# An antibody Fv against a zinc-finger protein

The target is a transcription factor zinc-finger domain-containing protein, or possibly one domain of it. Its site consists mostly of loops: two that carry cysteine pairs, and a lysine-rich stretch near the C-terminus.

Target sequence: MKVLYKANDKLQFELEGSGQKEIFKELALIQEIFGEAKCGMCGSTNIKFVVRNVDGNDYYELRCSDCGAILAFGQHKKGGTLFPKRKDDNGNYLPHSGWHKWTKDKE

Starting Fv: VH: EVQLVQSGAEVKKPGSSVKVSCKASGGTFSAYAISWVRQAPGQGLEWMGVIFPKTGKANYAQKFQGRVTITADESTSTAYMELSSLRSEDTAVYYCARALKESGNFNLLGYWGQGTLVTVSS VL: NFMLTQPHSVSESPGKTVTISCTRSSGSISKYYVQWYQQRPGSAPTTVIYDDKKRPSGVPDRFSGSIDSSSNSASLTISGLKTEDEADYYCQSEEIYYVDVVFGGGTKLTVL

Folding the sequences together gives this model.
Amino acid sequence: MKVLYKANDKLQFELEGSGQKEIFKELALIQEIFGEAKCGMCGSTNIKFVVRNVDGNDYYELRCSDCGAILAFGQHKKGGTLFPKRKDDNGNYLPHSGWHKWTKDKE
Amino acid sequence: EVQLVQSGAEVKKPGSSVKVSCKASGGTFSAYAISWVRQAPGQGLEWMGVIFPKTGKANYAQKFQGRVTITADESTSTAYMELSSLRSEDTAVYYCARALKESGNFNLLGYWGQGTLVTVSS
Amino acid sequence: NFMLTQPHSVSESPGKTVTISCTRSSGSISKYYVQWYQQRPGSAPTTVIYDDKKRPSGVPDRFSGSIDSSSNSASLTISGLKTEDEADYYCQSEEIYYVDVVFGGGTKLTVL
Repeated sequence: MKVLYKANDKLQFELEGSGQKEIFKELALIQEIFGEAKCGMCGSTNIKFVVRNVDGNDYYELRCSDCGAILAFGQHKKGGTLFPKRKDDNGNYLPHSGWHKWTKDKE
Repeated sequence: EVQLVQSGAEVKKPGSSVKVSCKASGGTFSAYAISWVRQAPGQGLEWMGVIFPKTGKANYAQKFQGRVTITADESTSTAYMELSSLRSEDTAVYYCARALKESGNFNLLGYWGQGTLVTVSS
Repeated sequence: NFMLTQPHSVSESPGKTVTISCTRSSGSISKYYVQWYQQRPGSAPTTVIYDDKKRPSGVPDRFSGSIDSSSNSASLTISGLKTEDEADYYCQSEEIYYVDVVFGGGTKLTVL
């Protein structure tokens, strides 16, 4: 089974799986990473993907090109798939859907 | 040259609302965040909120959430701050300020309006 | 959230150097940019230092900013003091997860 999924005006994915459950799982993963439509801070749709390497570690984030706010991604311990960081270290939901102000270390 | 010109001083009664305007000139209005900062007599600066004119999205300090509304009109290059349920402690000079940079640190308040005195008295 | 603590007042003679401190109560001051604003009596604030140590056009180089990570503080230094430097000075910083912008309490500089 092949599914063509258009995530936005710029990104299109071809998914291939043996059944509908497998395709559904792949769509859910794509949407979790690539489904962010707007900056949570300023509402802009001008979002870019950024990978920063700091001391040999890769940090995955979305950056708003209009206000500079950032949505950081964590990695699941098992499998290493990316997820948007929506919660603080205490498990509480962050404001602005996890988008945060710019800092010096992200220049 | 960037200039921010605010509306004139106002005298208000407790329980009423005030709406202060801030007309920007110089540069592209929609590209820069506009913040509102107030200063009570003899006191320091207090941040109230910010608007991103391109999208019309505003963010407010928790202290003012529910009482303040910040808006922008791109066609007139004017930002507005409305504060409701006024009390005597809301007596202050209200400033608008434009971010220095289009992107990055939008909290860098590079250009300031002249201020608008709002006096709340019975 | 955090607080920025400044001395209430400082004074110094014309031609001398003064330093105004800005101490952050929690979180690292070196992680975020610090701005400094000057406010003369009856006037709106103006920016004298941004991004820790940069000067806007028209601000003389006798104004400088610095960061001290060990004391978790920022400093505004004004050398060659002039009577026109007499004003209130505010530092400003931020916290990344909350929209709130934090100003220091302000420092009144008197030039005697």

All structures and outcomes here are a model's predictions, plausible but untested by experiment. Numbering runs sequentially along each chain. Binder residues are marked heavy or light, and unmarked residues belong to the target. Each step makes swaps in the template, the best design so far, and is compared with it.

## The cysteine loops and the C-terminal stretch

Heavy K57 rests against M41 and C42, and light E94 against K101. What does heavy K57Y with light E94D do?

Predicted binding is improved, and this becomes the template. Heavy Y57 lies over C42 and G43, while light D94 forms a salt bridge with K101. The ring may suit the loop's surface, and the shorter acid may place its charge better, but neither swap is tested alone.

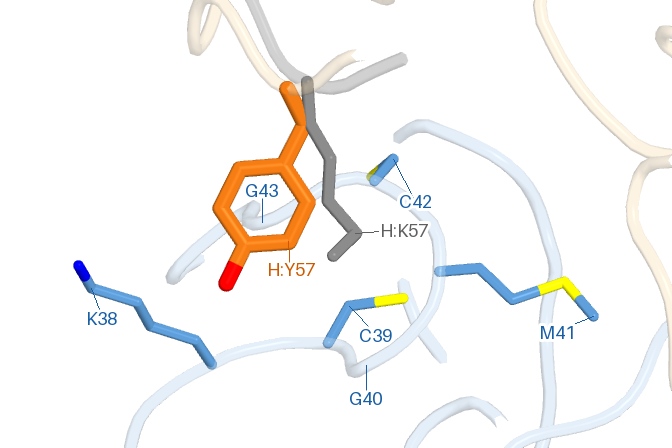
Heavy K57Y beside target M41, C42 and G43, with the old side chain gray, the new one orange and target residues blue. Here and below, any dashes link polar atoms that lie close in one sampled model; the discussion ignores those that don't recur across predictions.

Heavy F52 contacts C42, and light Y97 covers L94, P95 and H100. How does heavy F52L with light Y97L fare?

It is expected to be a far weaker binder, so the template stays. The model cannot place this variant reliably, leaving its contacts unknown. Losing either ring, or both, may remove useful packing.

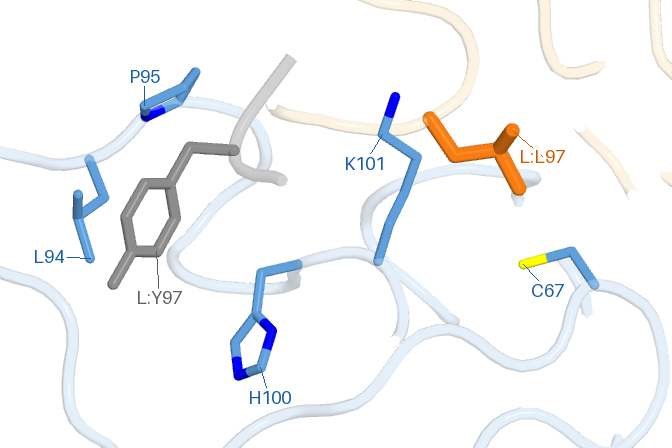
Light Y97L near target L94, P95 and H100, with the variant laid onto the earlier design's pose.

Light Y32 makes a backbone hydrogen bond to K104, and light V99 touches M41 and H96, while heavy A99 and light P56 have no lasting contact. What follows from heavy A99S with light Y32L/P56R/V99G?

The design is predicted to bind more tightly, and all four swaps enter the template. Light L32 sits against T103, and light G99 only grazes M41 and K101. Light K31 and Y98 gain backbone hydrogen bonds to K104 and H96 respectively, and light D94 adds packing against K101. Heavy S103 and G104 lose their hold on C67, as does light E95 on K101. The light loops may settle more favorably, though no single swap can be credited.

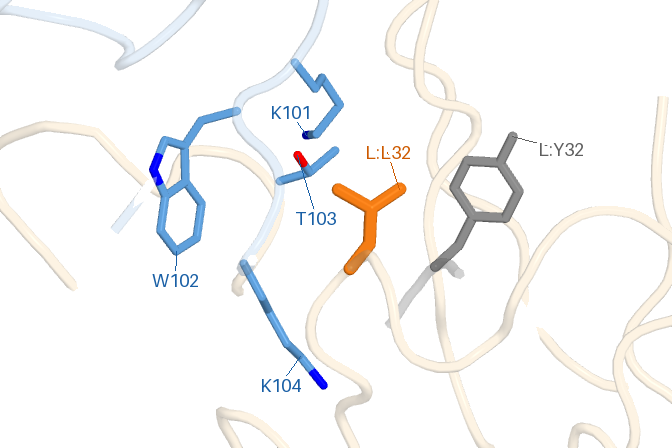
Light Y32L beside target K101, W102, T103 and K104.

## The heavy loops and light CDR1

Neither heavy S30 nor heavy A58 steadily touches the target. What is the effect of heavy S30R/A58P?

Predicted binding is essentially unchanged, and the swaps are not kept. Neither new residue engages the target, which may explain the result, although heavy F106 loses contact with K101.

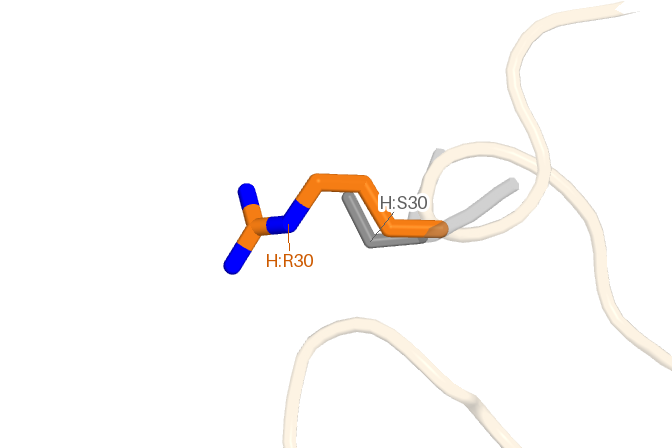
Heavy S30R, with no target residue close enough to draw.

Heavy G104 brushes D66, C67 and G68, and the backbone of light S30 hydrogen-bonds to K104. How does heavy G104S with light S30G compare?

The variant is about level by the score, so the template stands. Heavy S104 skims C67, and light G30 keeps the bond, which needs no side chain.

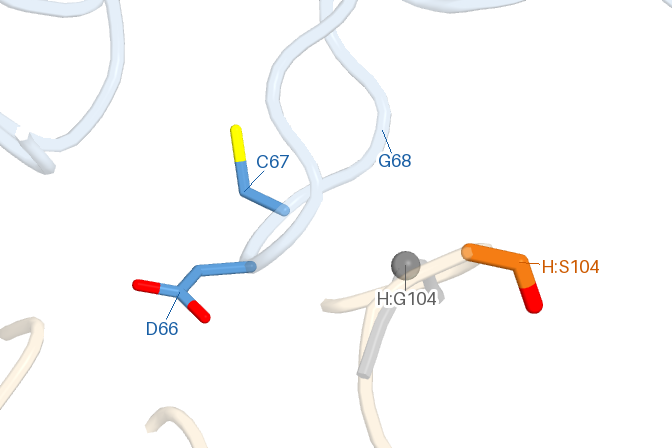
Heavy G104S beside target D66, C67 and G68.

Heavy Y57 covers C42 and G43, while light K31 touches T103 and pairs backbones with K104. What happens with heavy Y57S and light K31D?

Predicted binding hardly moves, and neither swap is adopted. Heavy S57 contacts only C42, light D31 preserves the lysine's contacts, and light L32 reaches K101. The charge reversal is probably tolerated because the hydrogen bond uses the main chain. The ring at heavy 57 also appears dispensable.

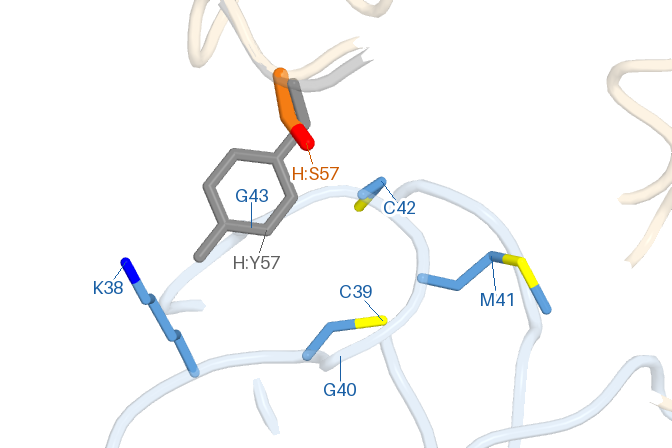
Heavy Y57S beside target M41, C42 and G43.

Heavy F52 leans on C42, and light K31 holds T103 and K104. What comes of heavy F52M with light K31E?

This design is predicted to bind more weakly and is set aside. Heavy M52 scarcely reaches C42, and heavy F106 loses K101. Light E31 retains the lysine's contacts, and light L32 gains K101. Since an acid at light 31 is tolerated in the previous step, the likelier cause is heavy 52, where flexible methionine may replace a flat ring poorly.

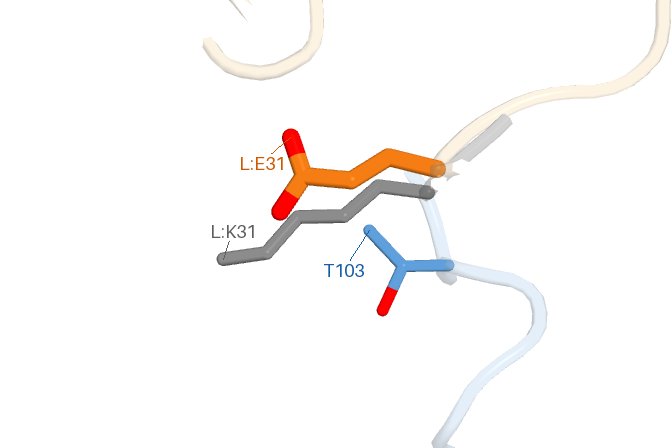
Light K31E beside target T103.

Heavy T55 hydrogen-bonds to the backbone of C42 and touches G43, whereas heavy K101 has no stable target partner. What does heavy T55S/K101R do?

It is expected to bind about as well as the template, which stays. Heavy S55 keeps both interactions, suggesting that the hydroxyl matters more than threonine's methyl group. Heavy R101 remains unengaged, and light L32 picks up target K101.

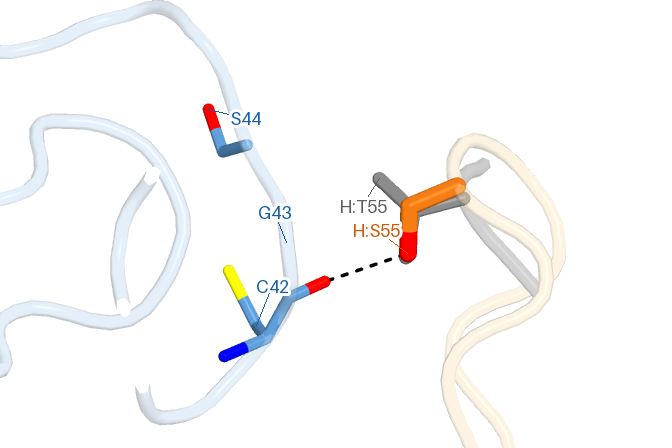
Heavy T55S beside target C42, G43 and S44.

## The CDR3 loops and their surroundings

Light Y97 spans L94, P95 and H100, while light Y98 touches P95 and bonds through its backbone to H96. How does light Y97V/Y98N fare?

Predicted binding is much the same, and the template is retained. Light V97 touches only P95, and light N98 keeps the backbone bond. Heavy N59 gains H96 as heavy F106 loses K101. Neither tyrosine ring seems essential.

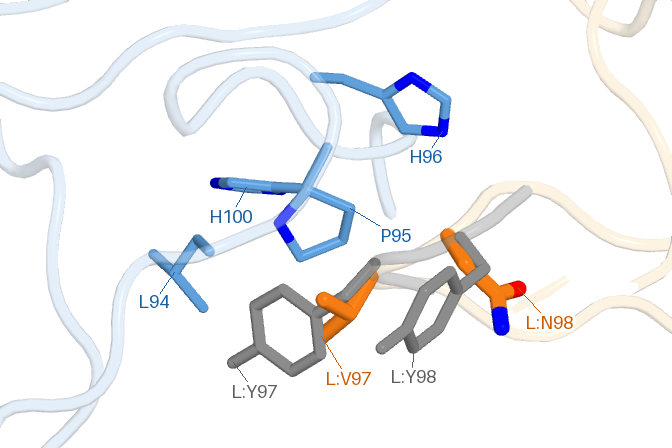
Light Y97V/Y98N beside target L94, P95, H96 and H100.

Heavy G104 lies lightly against D66, C67 and G68, and light I29 makes no regular contact. What results from heavy G104W with light I29D?

Predicted binding is greatly reduced, and both swaps are dropped. Heavy W104 presses against S65, C67, G68 and W102, but the Fv shifts. Heavy N59 loses its bond to M41, light S30 its bond to K104, and light K31 its contact with T103. The bulky indole may force this movement. Alternatively, light D29, which stays off the target, may unsettle its own loop by replacing a hydrophobic side chain with a charge.

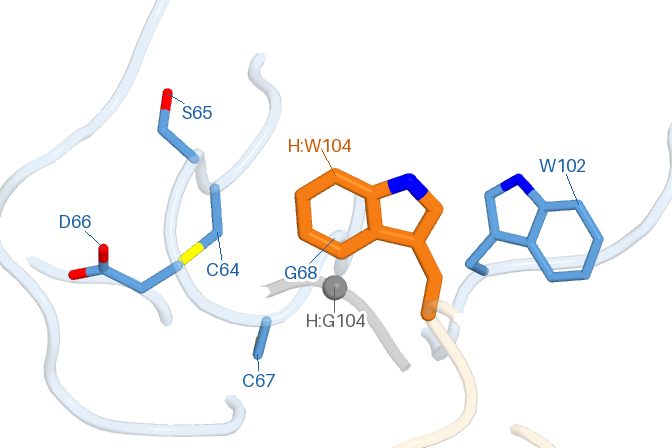
Heavy G104W beside target S65, C67, G68 and W102.

Heavy Y57 rests on C42 and G43, and light S30 offers its backbone to K104. Where does heavy Y57M with light S30H leave the design?

It is roughly equal by the score and is not carried forward. Heavy M57 contacts C42, light H30 maintains the bond, and light L32 adds K101. Both swapped positions seem to accept varied side chains.

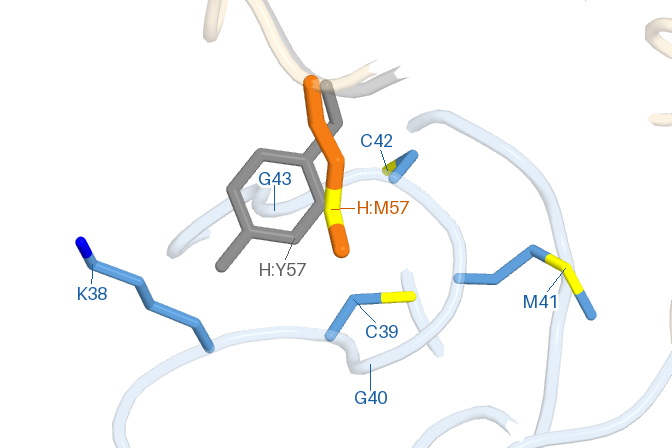
Heavy Y57M beside target M41, C42 and G43.

Heavy S30 and light V101 both lack a consistent target contact. What happens with heavy S30R and light V101A?

The result is expected to be a stronger binder and becomes the template. Neither new residue holds the target, although heavy N59 gains packing against H96. Heavy S30R brings no gain when paired with heavy A58P, which hints at light V101A without isolating it. The contacts do not clearly explain the improvement.

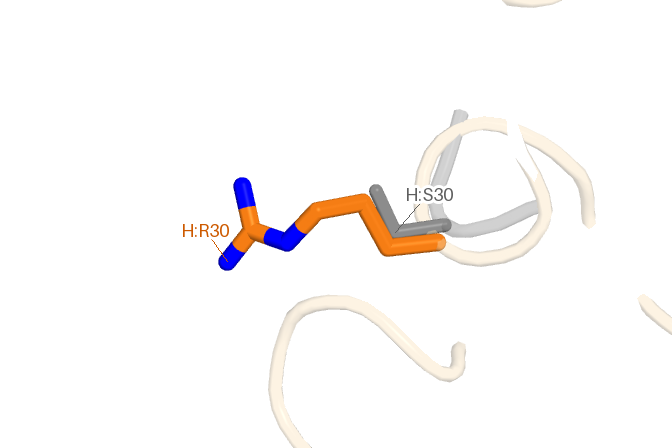
Heavy S30R, with no target residue near enough to show.

Heavy F106 nestles among M41, C67 and K101, and light Y97 lies along L94, P95 and H100. How does heavy F106K with light Y97L compare?

It is inferior by the score, so the template holds. Heavy K106 retains only C67, and light L97 keeps L94 and P95. Light Y33 gains W102, but heavy N59 loses H96, and heavy S103 and G104 lose D66. Because valine is tolerated at light 97, suspicion falls on heavy 106, where lysine removes a ring and may repel target K101.

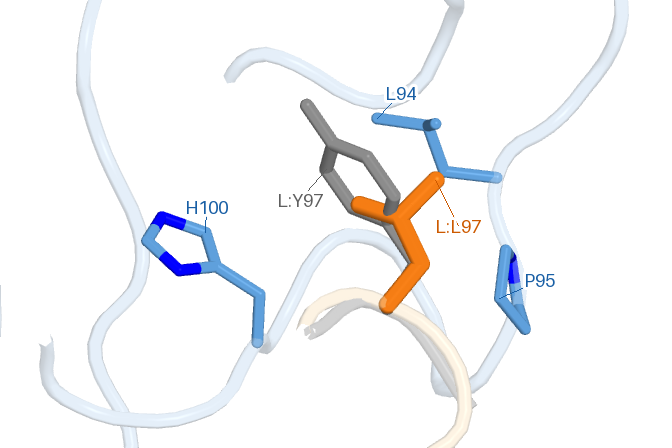
Light Y97L beside target L94, P95 and H100.

Heavy S103 touches D66, light L32 touches T103, light Y98 engages P95 and H96, and light A101 has no steady partner. What follows from heavy S103G with light L32T/Y98F/A101V?

The variant is predicted to bind far more weakly and is discarded. Heavy G103 pairs backbones with D66, and light F98 keeps the tyrosine's contacts. Light T32 gives up T103 and merely grazes K104, while light V101 brushes K101. Heavy K54 gains packing on D66, and light Y33 on W102. However, heavy N59 loses H96, and the hydrogen bonds from heavy G104 to D66 and heavy N105 to K101 disappear. Lost leucine packing, a looser heavy loop and the return of valine could each contribute.

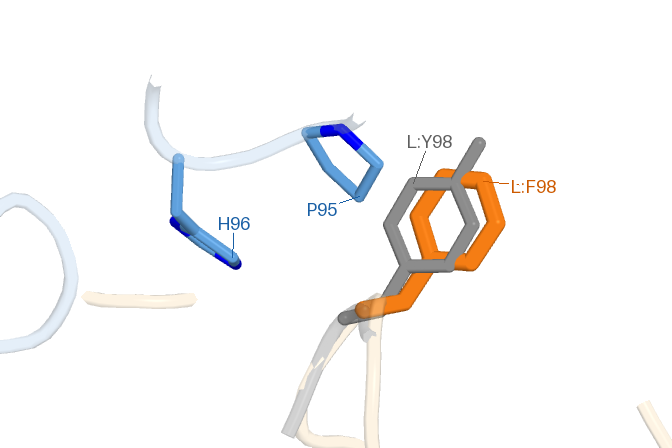
Light Y98F beside target P95 and H96.

## The whole interface

The best design carries heavy S30R/K57Y/A99S and light Y32L/P56R/E94D/V99G/V101A. It is predicted to bind far more tightly than the starting Fv, with a confidently modelled interface.

Its sequence: VH: EVQLVQSGAEVKKPGSSVKVSCKASGGTFRAYAISWVRQAPGQGLEWMGVIFPKTGYANYAQKFQGRVTITADESTSTAYMELSSLRSEDTAVYYCARSLKESGNFNLLGYWGQGTLVTVSS VL: NFMLTQPHSVSESPGKTVTISCTRSSGSISKLYVQWYQQRPGSAPTTVIYDDKKRRSGVPDRFSGSIDSSSNSASLTISGLKTEDEADYYCQSDEIYYGDAVFGGGTKLTVL

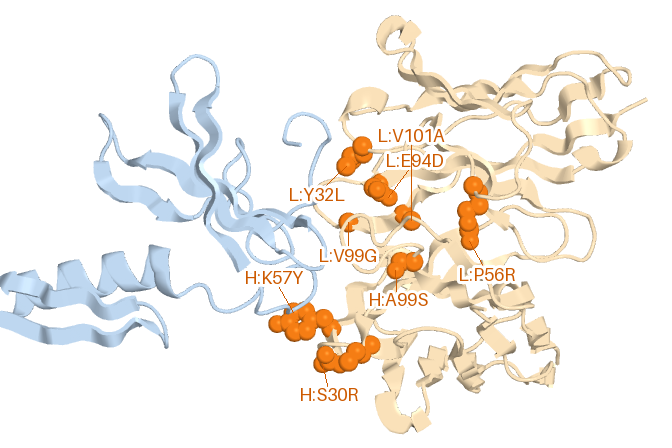
The final complex, with the target pale blue, the binder pale orange and side chains that differ from the start as orange spheres.

At the cysteine loops, the predictions favor phenylalanine at heavy 52 against C42, and at heavy 106 among M41, C67 and K101. Polar support comes from a hydroxyl at heavy 55, heavy N59 bonding to M41, and heavy K54 opposite D66. Heavy 104 appears best kept small.

Along the C-terminal stretch, they favor aspartates at light 94 and 52 facing K101 and K104, leucine at light 32 against T103, and light Y33 bonding to E107. Light 30, 31, 96 and 98 supply backbone hydrogen bonds, and small residues at light 99 and 101 accompany predicted gains.

Heavy 57 and light 30, 31, 97 and 98 tolerate some variety. As far as combined swaps can show, the changes to avoid are removing the ring at heavy 52, placing a positive charge at heavy 106, and adding bulk at heavy 104 or an acid at light 29.